The target is a glutaredoxin domain-containing protein from Methanomicrobiales: MAEVIVYSQKEHPQCEELKGVLREQGVSYREINIHNPEAVIALKEQGCTALEPPVISVRSGNRIQNVLTNDDLFWDGTLIREAVLDLAGKTSSVIT

The starting binder is a nanobody (VHH) of 112 residues: EVQLVESGGGLVQAGGSLRLSCVASGITISDNKLAWYRQPPGNERDWVATIMDGSTYYADSVKGRFTVSRDNAKNTLYLQMNSLEPEDTATYYCWDKDNKIWGQGTLVTVSS

Here is the predicted structure of the unmutated complex.
Amino acid sequence: MAEVIVYSQKEHPQCEELKGVLREQGVSYREINIHNPEAVIALKEQGCTALEPPVISVRSGNRIQNVLTNDDLFWDGTLIREAVLDLAGKTSSVIT
Amino acid sequence: EVQLVESGGGLVQAGGSLRLSCVASGITISDNKLAWYRQPPGNERDWVATIMDGSTYYADSVKGRFTVSRDNAKNTLYLQMNSLEPEDTATYYCWDKDNKIWGQGTLVTVSS
């Protein structure tokens, strides 16, 4: 099962903006502090090194499928909402 | 010399179409994170469309009317603008996020 993971920092405006988009769209996600050692290890596995929060990723089964870093998400201060939703759609709420 | 050069701007009537081109020289833009921005007269530069990681994204105000694409063989980024409205009047810029380079801009004027 795919899950959305947000690597964040408390009281960070861009992190709040990202989480706001996810909540508005009803996307379930797990949050971990980006400075947590587990977060550092997980991000290194995806080839991400020195990172500014937020970072959002999808893990599907044993595979880490997608990562959008702060630089991917915010273009001249604008959050690319559709990129977030496209990534979140990879966890797909399948209607059965 | 590294530069991005926009072209294809001009005067068009509302409801019309234009195709903008952004030709890169001195760099290769294939696989780069690229965008179009626009600056309406007397206003700040606004994000229009992005192409990254095989996907395209659009500002709500242009979704369904504008299409961003890339021709790697020509080292060129395109913006197809359909159903133009007077509110689309602006100087359009291309932006290569990986190289942090702006183009010089091309003016689009949409008359009613």

Residues are numbered sequentially along each chain, not by an antibody scheme. None of these nanobodies has been made or assayed, so every structure and binding effect here is a prediction.

The site centres on the target's W75, a loop tryptophan with acidic neighbours D71, D72 and D76. The binder surrounds it with K33 and A35 from CDR1, T50 and M52 from CDR2, and W95 and K97 from CDR3, while framework residue Y37 hydrogen-bonds to its backbone. Alongside, binder W47 rests against target T78 and I80, and binder Y57 lies across target I80, E82, A83 and D86.

Each trial makes one mutation in the incumbent, the best design so far.

## Trial 1: T50F

Binding is evaluated for T50F, in CDR2, and the mutation is predicted to hurt it. The original threonine sits against target W75. With phenylalanine, the binder cannot be placed reliably on the target, so there are no new contacts to read. The ring may be too bulky for the space beside the tryptophan. T50 stays.

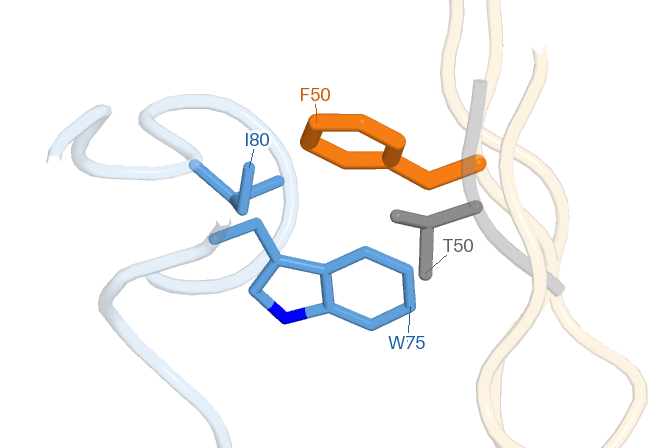
T50F beside target W75 and I80, with the old side chain in gray, the new one in orange and target residues in blue. These views use one predicted model apiece and draw its polar contacts as dashes; some don't hold up in repeat predictions, and the text doesn't count them.

## Trial 2: D53K

Against the incumbent, D53K in CDR2 is predicted to make a better binder. The aspartate has no lasting contact with the target, whereas lysine forms a salt bridge with target D72 and a hydrogen bond to the backbone of target V67. Replacing a negative charge with a long, positive side chain plausibly suits this acidic patch.

Elsewhere, binder K33 gains a salt bridge to target D71 and binder W95 meets target D76, although binder D98 now lies near the like charge of target D71. D53K is carried forward.

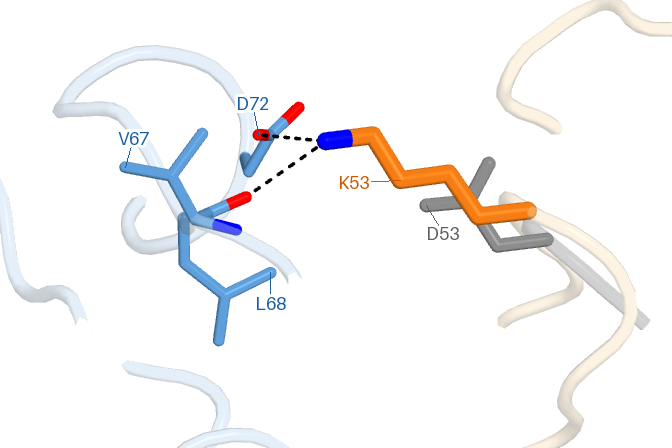
D53K with target V67, L68 and D72.

## Trial 3: K33R

For K33R, in CDR1, predicted affinity is essentially flat. Arginine does what lysine does, bridging to target D71 and D72 while leaning on W75, so either positive side chain seems to serve. Binder W47 loses touch with target T78, and binder W95 with target D76, but binder D98 is also no longer close to target D71. These changes may offset one another. K33 stays.

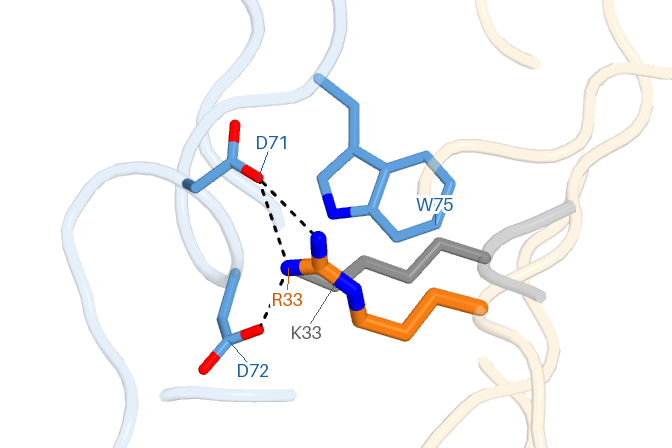
K33R with target D71, D72 and W75.

## Trial 4: T56L

T56L, in CDR2, is evaluated next and is predicted neither to help nor to hurt binding. Threonine has no consistent partner here, while leucine lies against V94 and T96 at the target's C-terminus. The contacts do not explain why this added packing brings no benefit. The incumbent keeps T56.

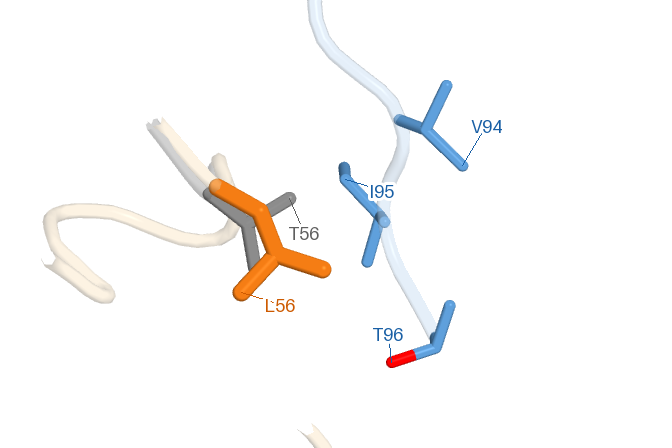
T56L with target V94, I95 and T96.

## Trial 5: S55R

Compared with the incumbent, S55R in CDR2 is expected to give a stronger binder. Serine only grazes target D86. Arginine reaches it to form a salt bridge and also packs against target I95. The gain probably reflects both parts of the side chain, a charged tip for the carboxylate and a long stem for the nonpolar surface. S55R joins D53K in the incumbent.

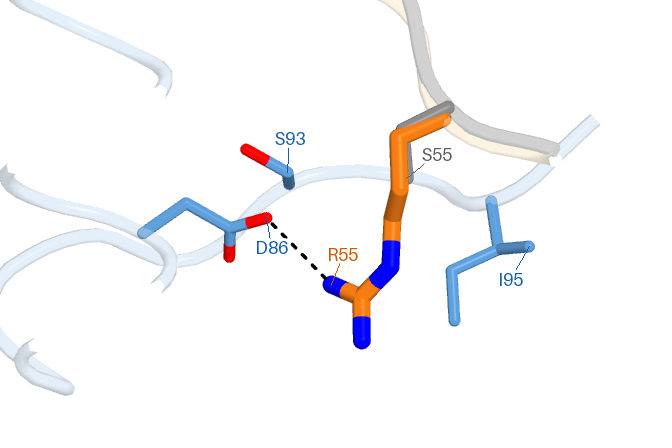
S55R with target D86, S93 and I95.

## Trial 6: T56L

With T56L, now made next to R55, predicted affinity goes up. In this incumbent, threonine hydrogen-bonds to the backbone of target V94. Leucine pairs its own backbone with that of V94 and packs against target V94 and T96. Its neighbours engage too: binder I51 touches target T96, the backbone of binder G54 hydrogen-bonds to that same residue, and binder R55 hydrogen-bonds to target S93.

The only difference from trial 4 is the arginine at position 55, which may hold the target's tail where leucine can make use of it. A mutation's value can depend on its background. T56L is carried forward.

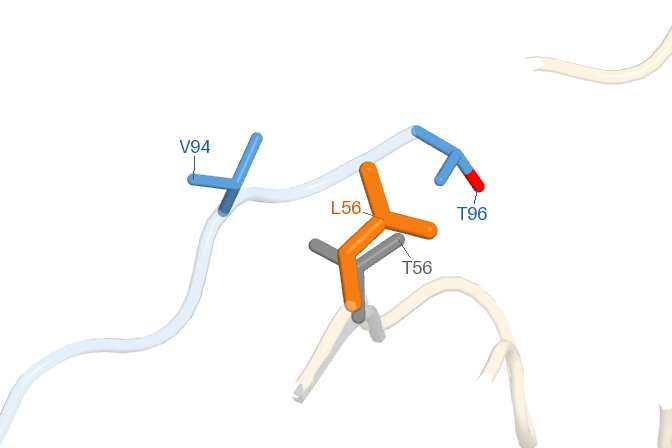
T56L with target V94 and T96.

## Trial 7: T50I

When T50I is evaluated, modelled binding neither improves nor suffers. Isoleucine keeps threonine's contact with target W75 and adds target I80, and binder K53 gains packing against target D72. Meanwhile, binder I51, Y57 and W102 lose their respective contacts with target T96, I80 and D76. Packing appears to be redistributed with no net gain, and T50 stays.

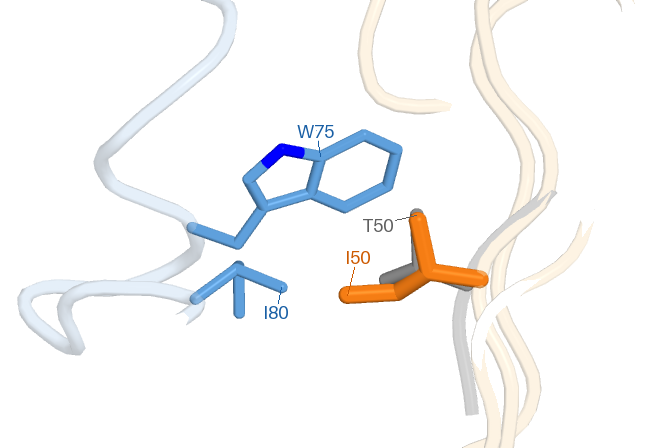
T50I with target W75 and I80.

## Trial 8: K97V

Against the incumbent, K97V in CDR3 is predicted to leave a far poorer binder. The lysine forms a salt bridge with target D71, hydrogen-bonds to the backbones of target D71 and F74, and lies against D71 and W75. The valine design yields no trustworthy model of the complex. Since a short hydrocarbon side chain can supply neither charge nor hydrogen bonds, the likely reading is that K97 is an anchor. It is retained.

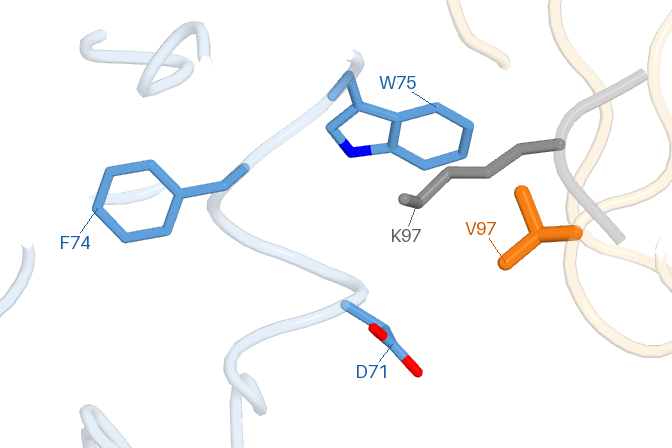
K97V with target D71, F74 and W75.

## Trial 9: D31N

For D31N, in CDR1, computed affinity holds about level. Neither aspartate nor asparagine makes sustained contact with the target. Removing a negative charge might seem useful against an acidic site, but this position is apparently too far from it to matter. D31 stays.

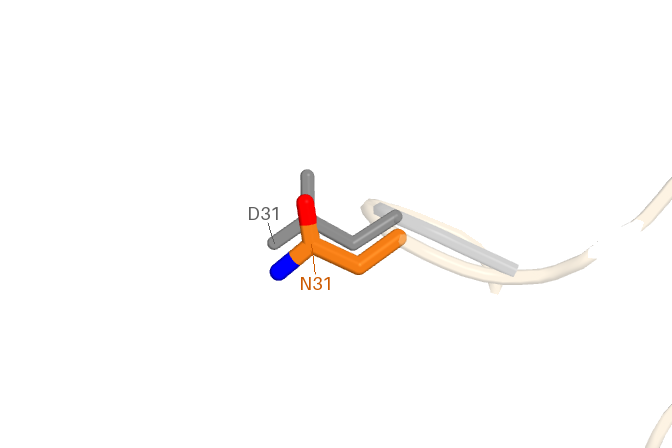
D31N, with no target residue near enough to be drawn.

## Trial 10: R55P

Binding is evaluated for R55P, which is predicted to hurt it badly. Arginine bridges to target D86, hydrogen-bonds to S93 and packs against S93 and I95, whereas proline merely brushes D86. The losses spread: binder K33 gives up its salt bridge to target D71, and binder I51 and M52 part from target T96 and D72, respectively. Proline restricts the backbone and lacks an amide hydrogen, so it may distort CDR2 as well as removing the charge. R55 stays.

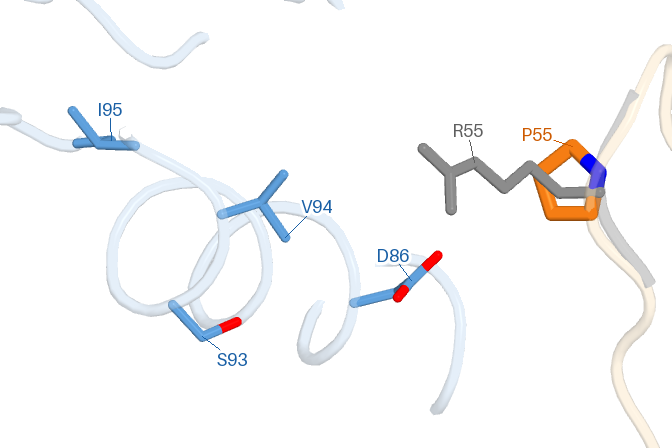
R55P with target D86, S93, V94 and I95.

## Trial 11: L56S

Relative to the incumbent, L56S is expected to give a weaker binder. Leucine's backbone pairing with target V94 disappears, along with its packing against V94 and T96, and serine makes only glancing contact with target E82. Binder G54 also loses a hydrogen bond to target T96. Serine has the same backbone groups as leucine, which suggests that the nonpolar side chain helps hold them in register with the target. L56 stays.

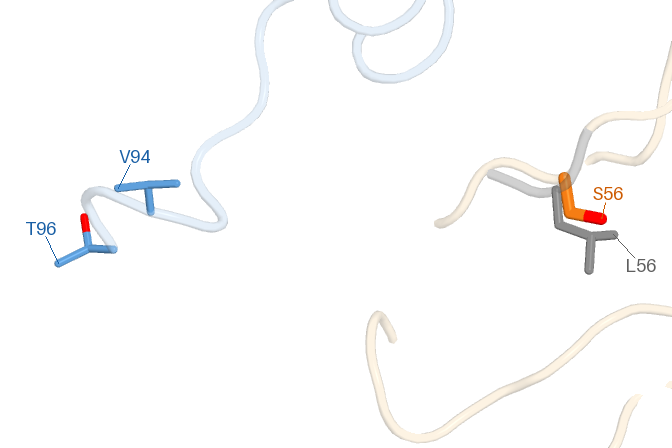
L56S with target V94 and T96.

## Trial 12: K53Y

With K53Y, predicted affinity is about unchanged. Lysine's salt bridge to target D72 and hydrogen bond to the V67 backbone give way to a tyrosine that hydrogen-bonds to D72 and packs against target Q65, L68 and D72. Binder R45, W95 and W102 lose their contacts with target D76, and binder R55 comes near the positive charge of target R63.

The ring's new contacts seem to cover these costs, so a positive charge is not the only option at position 53. The incumbent keeps K53.

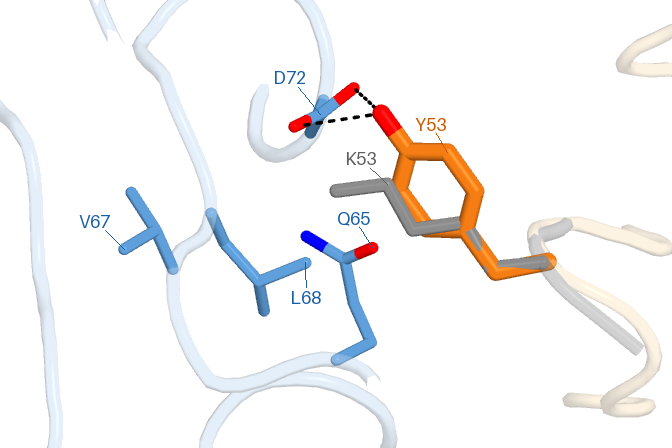
K53Y with target Q65, V67, L68 and D72.

## Trial 13: R55Y

On evaluation, R55Y is predicted to weaken binding. Tyrosine preserves the packing against target S93 and I95 and adds target Q65, to which binder Y57 now hydrogen-bonds. However, it lacks arginine's salt bridge to target D86 and hydrogen bond to S93. Packing alone apparently cannot replace those polar interactions, and R55 stays.

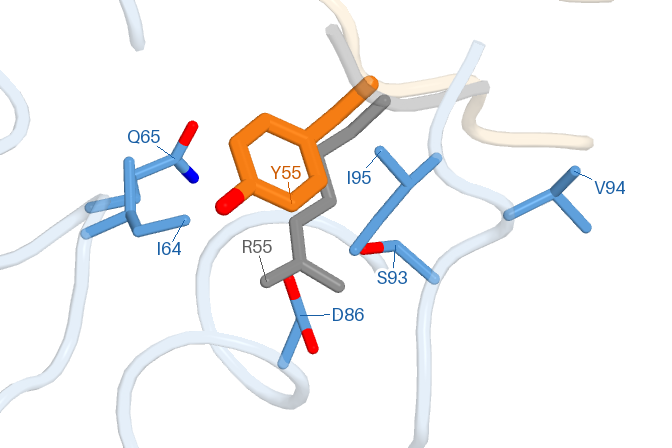
R55Y with target I64, Q65, D86, S93, V94 and I95.

## Trial 14: K53S

Set against the incumbent, K53S makes a poorer binder in the prediction. Lysine reaches target V67 and D72, but serine finds no stable partner. Binder R45 and W102 also let go of target D76, though that happens with K53Y too, at no overall cost. Taken together, the variants suggest that position 53 needs to reach and bond with target D72, as lysine and tyrosine do and serine and aspartate do not. K53 stays.

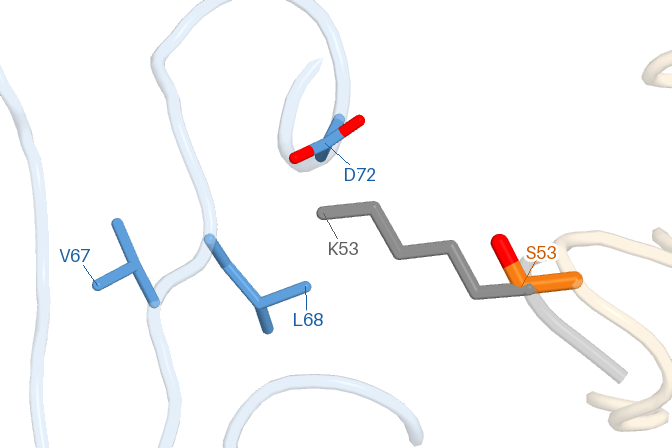
K53S with target V67, L68 and D72.

## Trial 15: T50S

For T50S, modelled affinity comes out flat. Serine sits against target W75 as threonine does, so threonine's methyl group seems dispensable. With isoleucine also tolerated and phenylalanine disfavoured, this position appears more sensitive to excess bulk than to polarity. T50 stays.

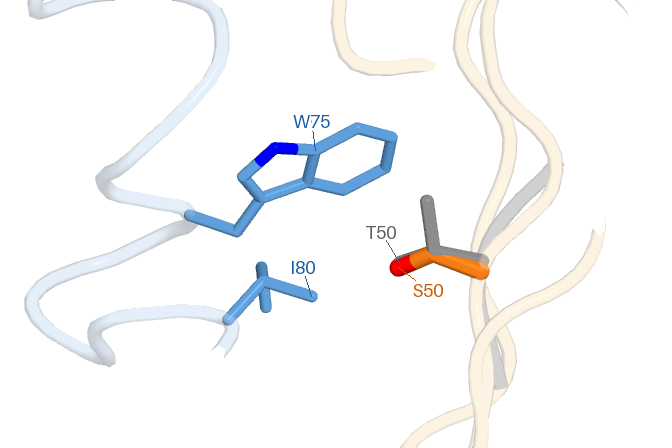
T50S with target W75 and I80.

## Trial 16: G54D

Binding is evaluated for G54D, in CDR2, and the predicted damage is large. Aspartate keeps glycine's backbone-to-backbone hydrogen bond with target T96 but loses the further hydrogen bonding to that residue. Salt bridges also break, from binder R45, K53 and R55 to target D76, D72 and D86, respectively.

Glycine may allow a loop shape that other residues resist, or the new negative charge may disturb its positive neighbours near an acidic surface. This one substitution cannot separate the explanations. G54 stays.

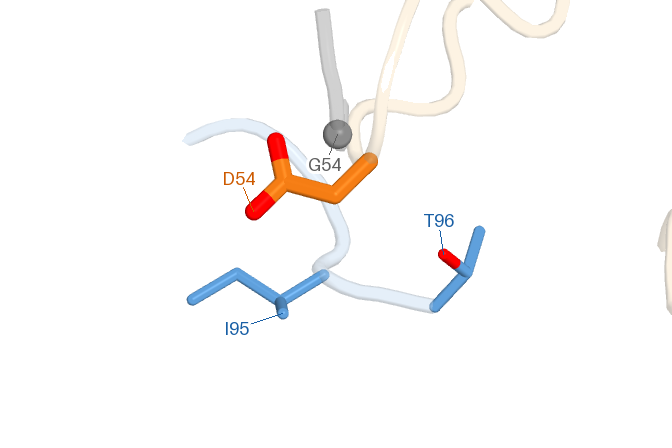
G54D with target I95 and T96.

## Trial 17: L56G

Against the incumbent, L56G is predicted to leave a weaker binder. Glycine loses leucine's hold on target V94 and T96 and only skims target E82. Binder I51 and G54 also detach from target T96. As with serine, removing the nonpolar side chain seems to release the target's tail, and added loop flexibility may contribute. L56 stays.

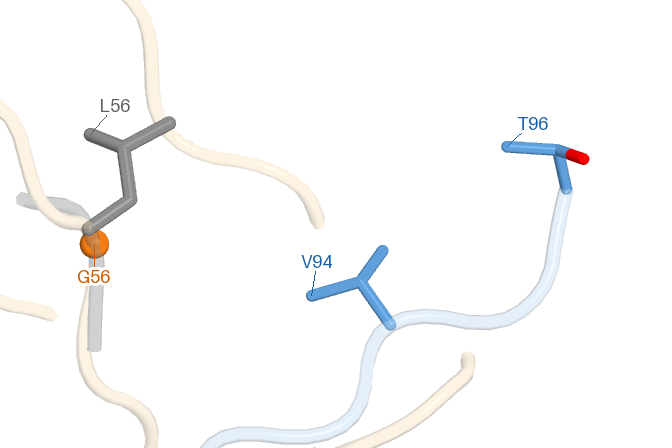
L56G with target V94 and T96.

## Trial 18: L56W

With L56W, predicted affinity goes down. Tryptophan reproduces neither leucine's backbone bond to target V94 nor its packing against V94 and T96, and makes only faint contact with target E82 and S93. Binder I51 and G54 again lose target T96. Since both smaller and larger residues fare worse, leucine's advantage probably lies in its fit as well as its hydrophobicity. L56 stays.

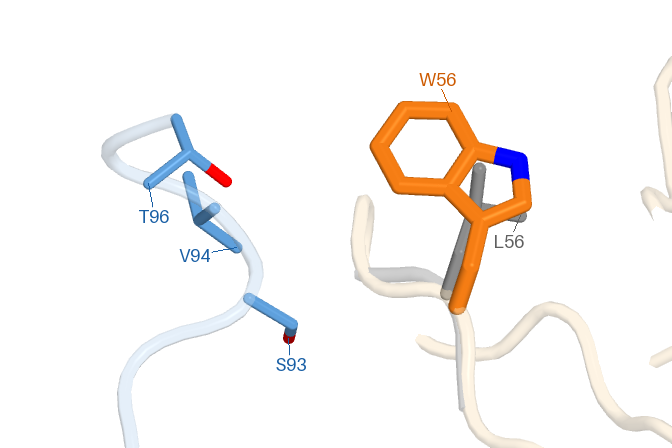
L56W with target S93, V94 and T96.

## The final design

The best design overall carries D53K, S55R and T56L: EVQLVESGGGLVQAGGSLRLSCVASGITISDNKLAWYRQPPGNERDWVATIMKGRLYYADSVKGRFTVSRDNAKNTLYLQMNSLEPEDTATYYCWDKDNKIWGQGTLVTVSS

It is predicted to bind far better than the starting nanobody, although confidence in its modelled interface is only moderate. All three mutations lie in CDR2, which now forms salt bridges with target D72 and D86 and runs along the target's tail from S93 to T96.

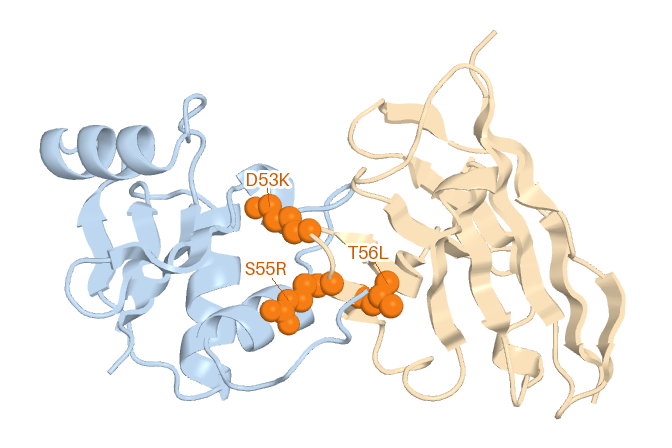
The final complex, with the target in pale blue, the binder in pale orange and the side chains that differ from the start as orange spheres.

## What this target wants

The predictions favour a binder that encloses target W75 and meets the site's aspartates with long, positive side chains. Binder K97 appears central, engaging target D71, F74 and W75, and either lysine or arginine serves at binder position 33. Position 53 does best with a side chain that reaches and bonds to target D72, whether lysine or tyrosine. Position 50, beside target W75, accepts serine, threonine or isoleucine.

They also favour a CDR2 that holds the target's C-terminal tail. That means glycine at binder position 54, arginine at 55 to pair with target D86, and leucine at 56 to fit against target V94 and T96, with the leucine's benefit appearing only once the arginine is present.

The changes to avoid in the binder, on these predictions, are a bulky ring at 50, a short side chain at 53, an uncharged replacement at 55, and a very small or very large residue at 56. The heaviest predicted penalties come from aspartate at 54, proline at 55 and valine in place of K97.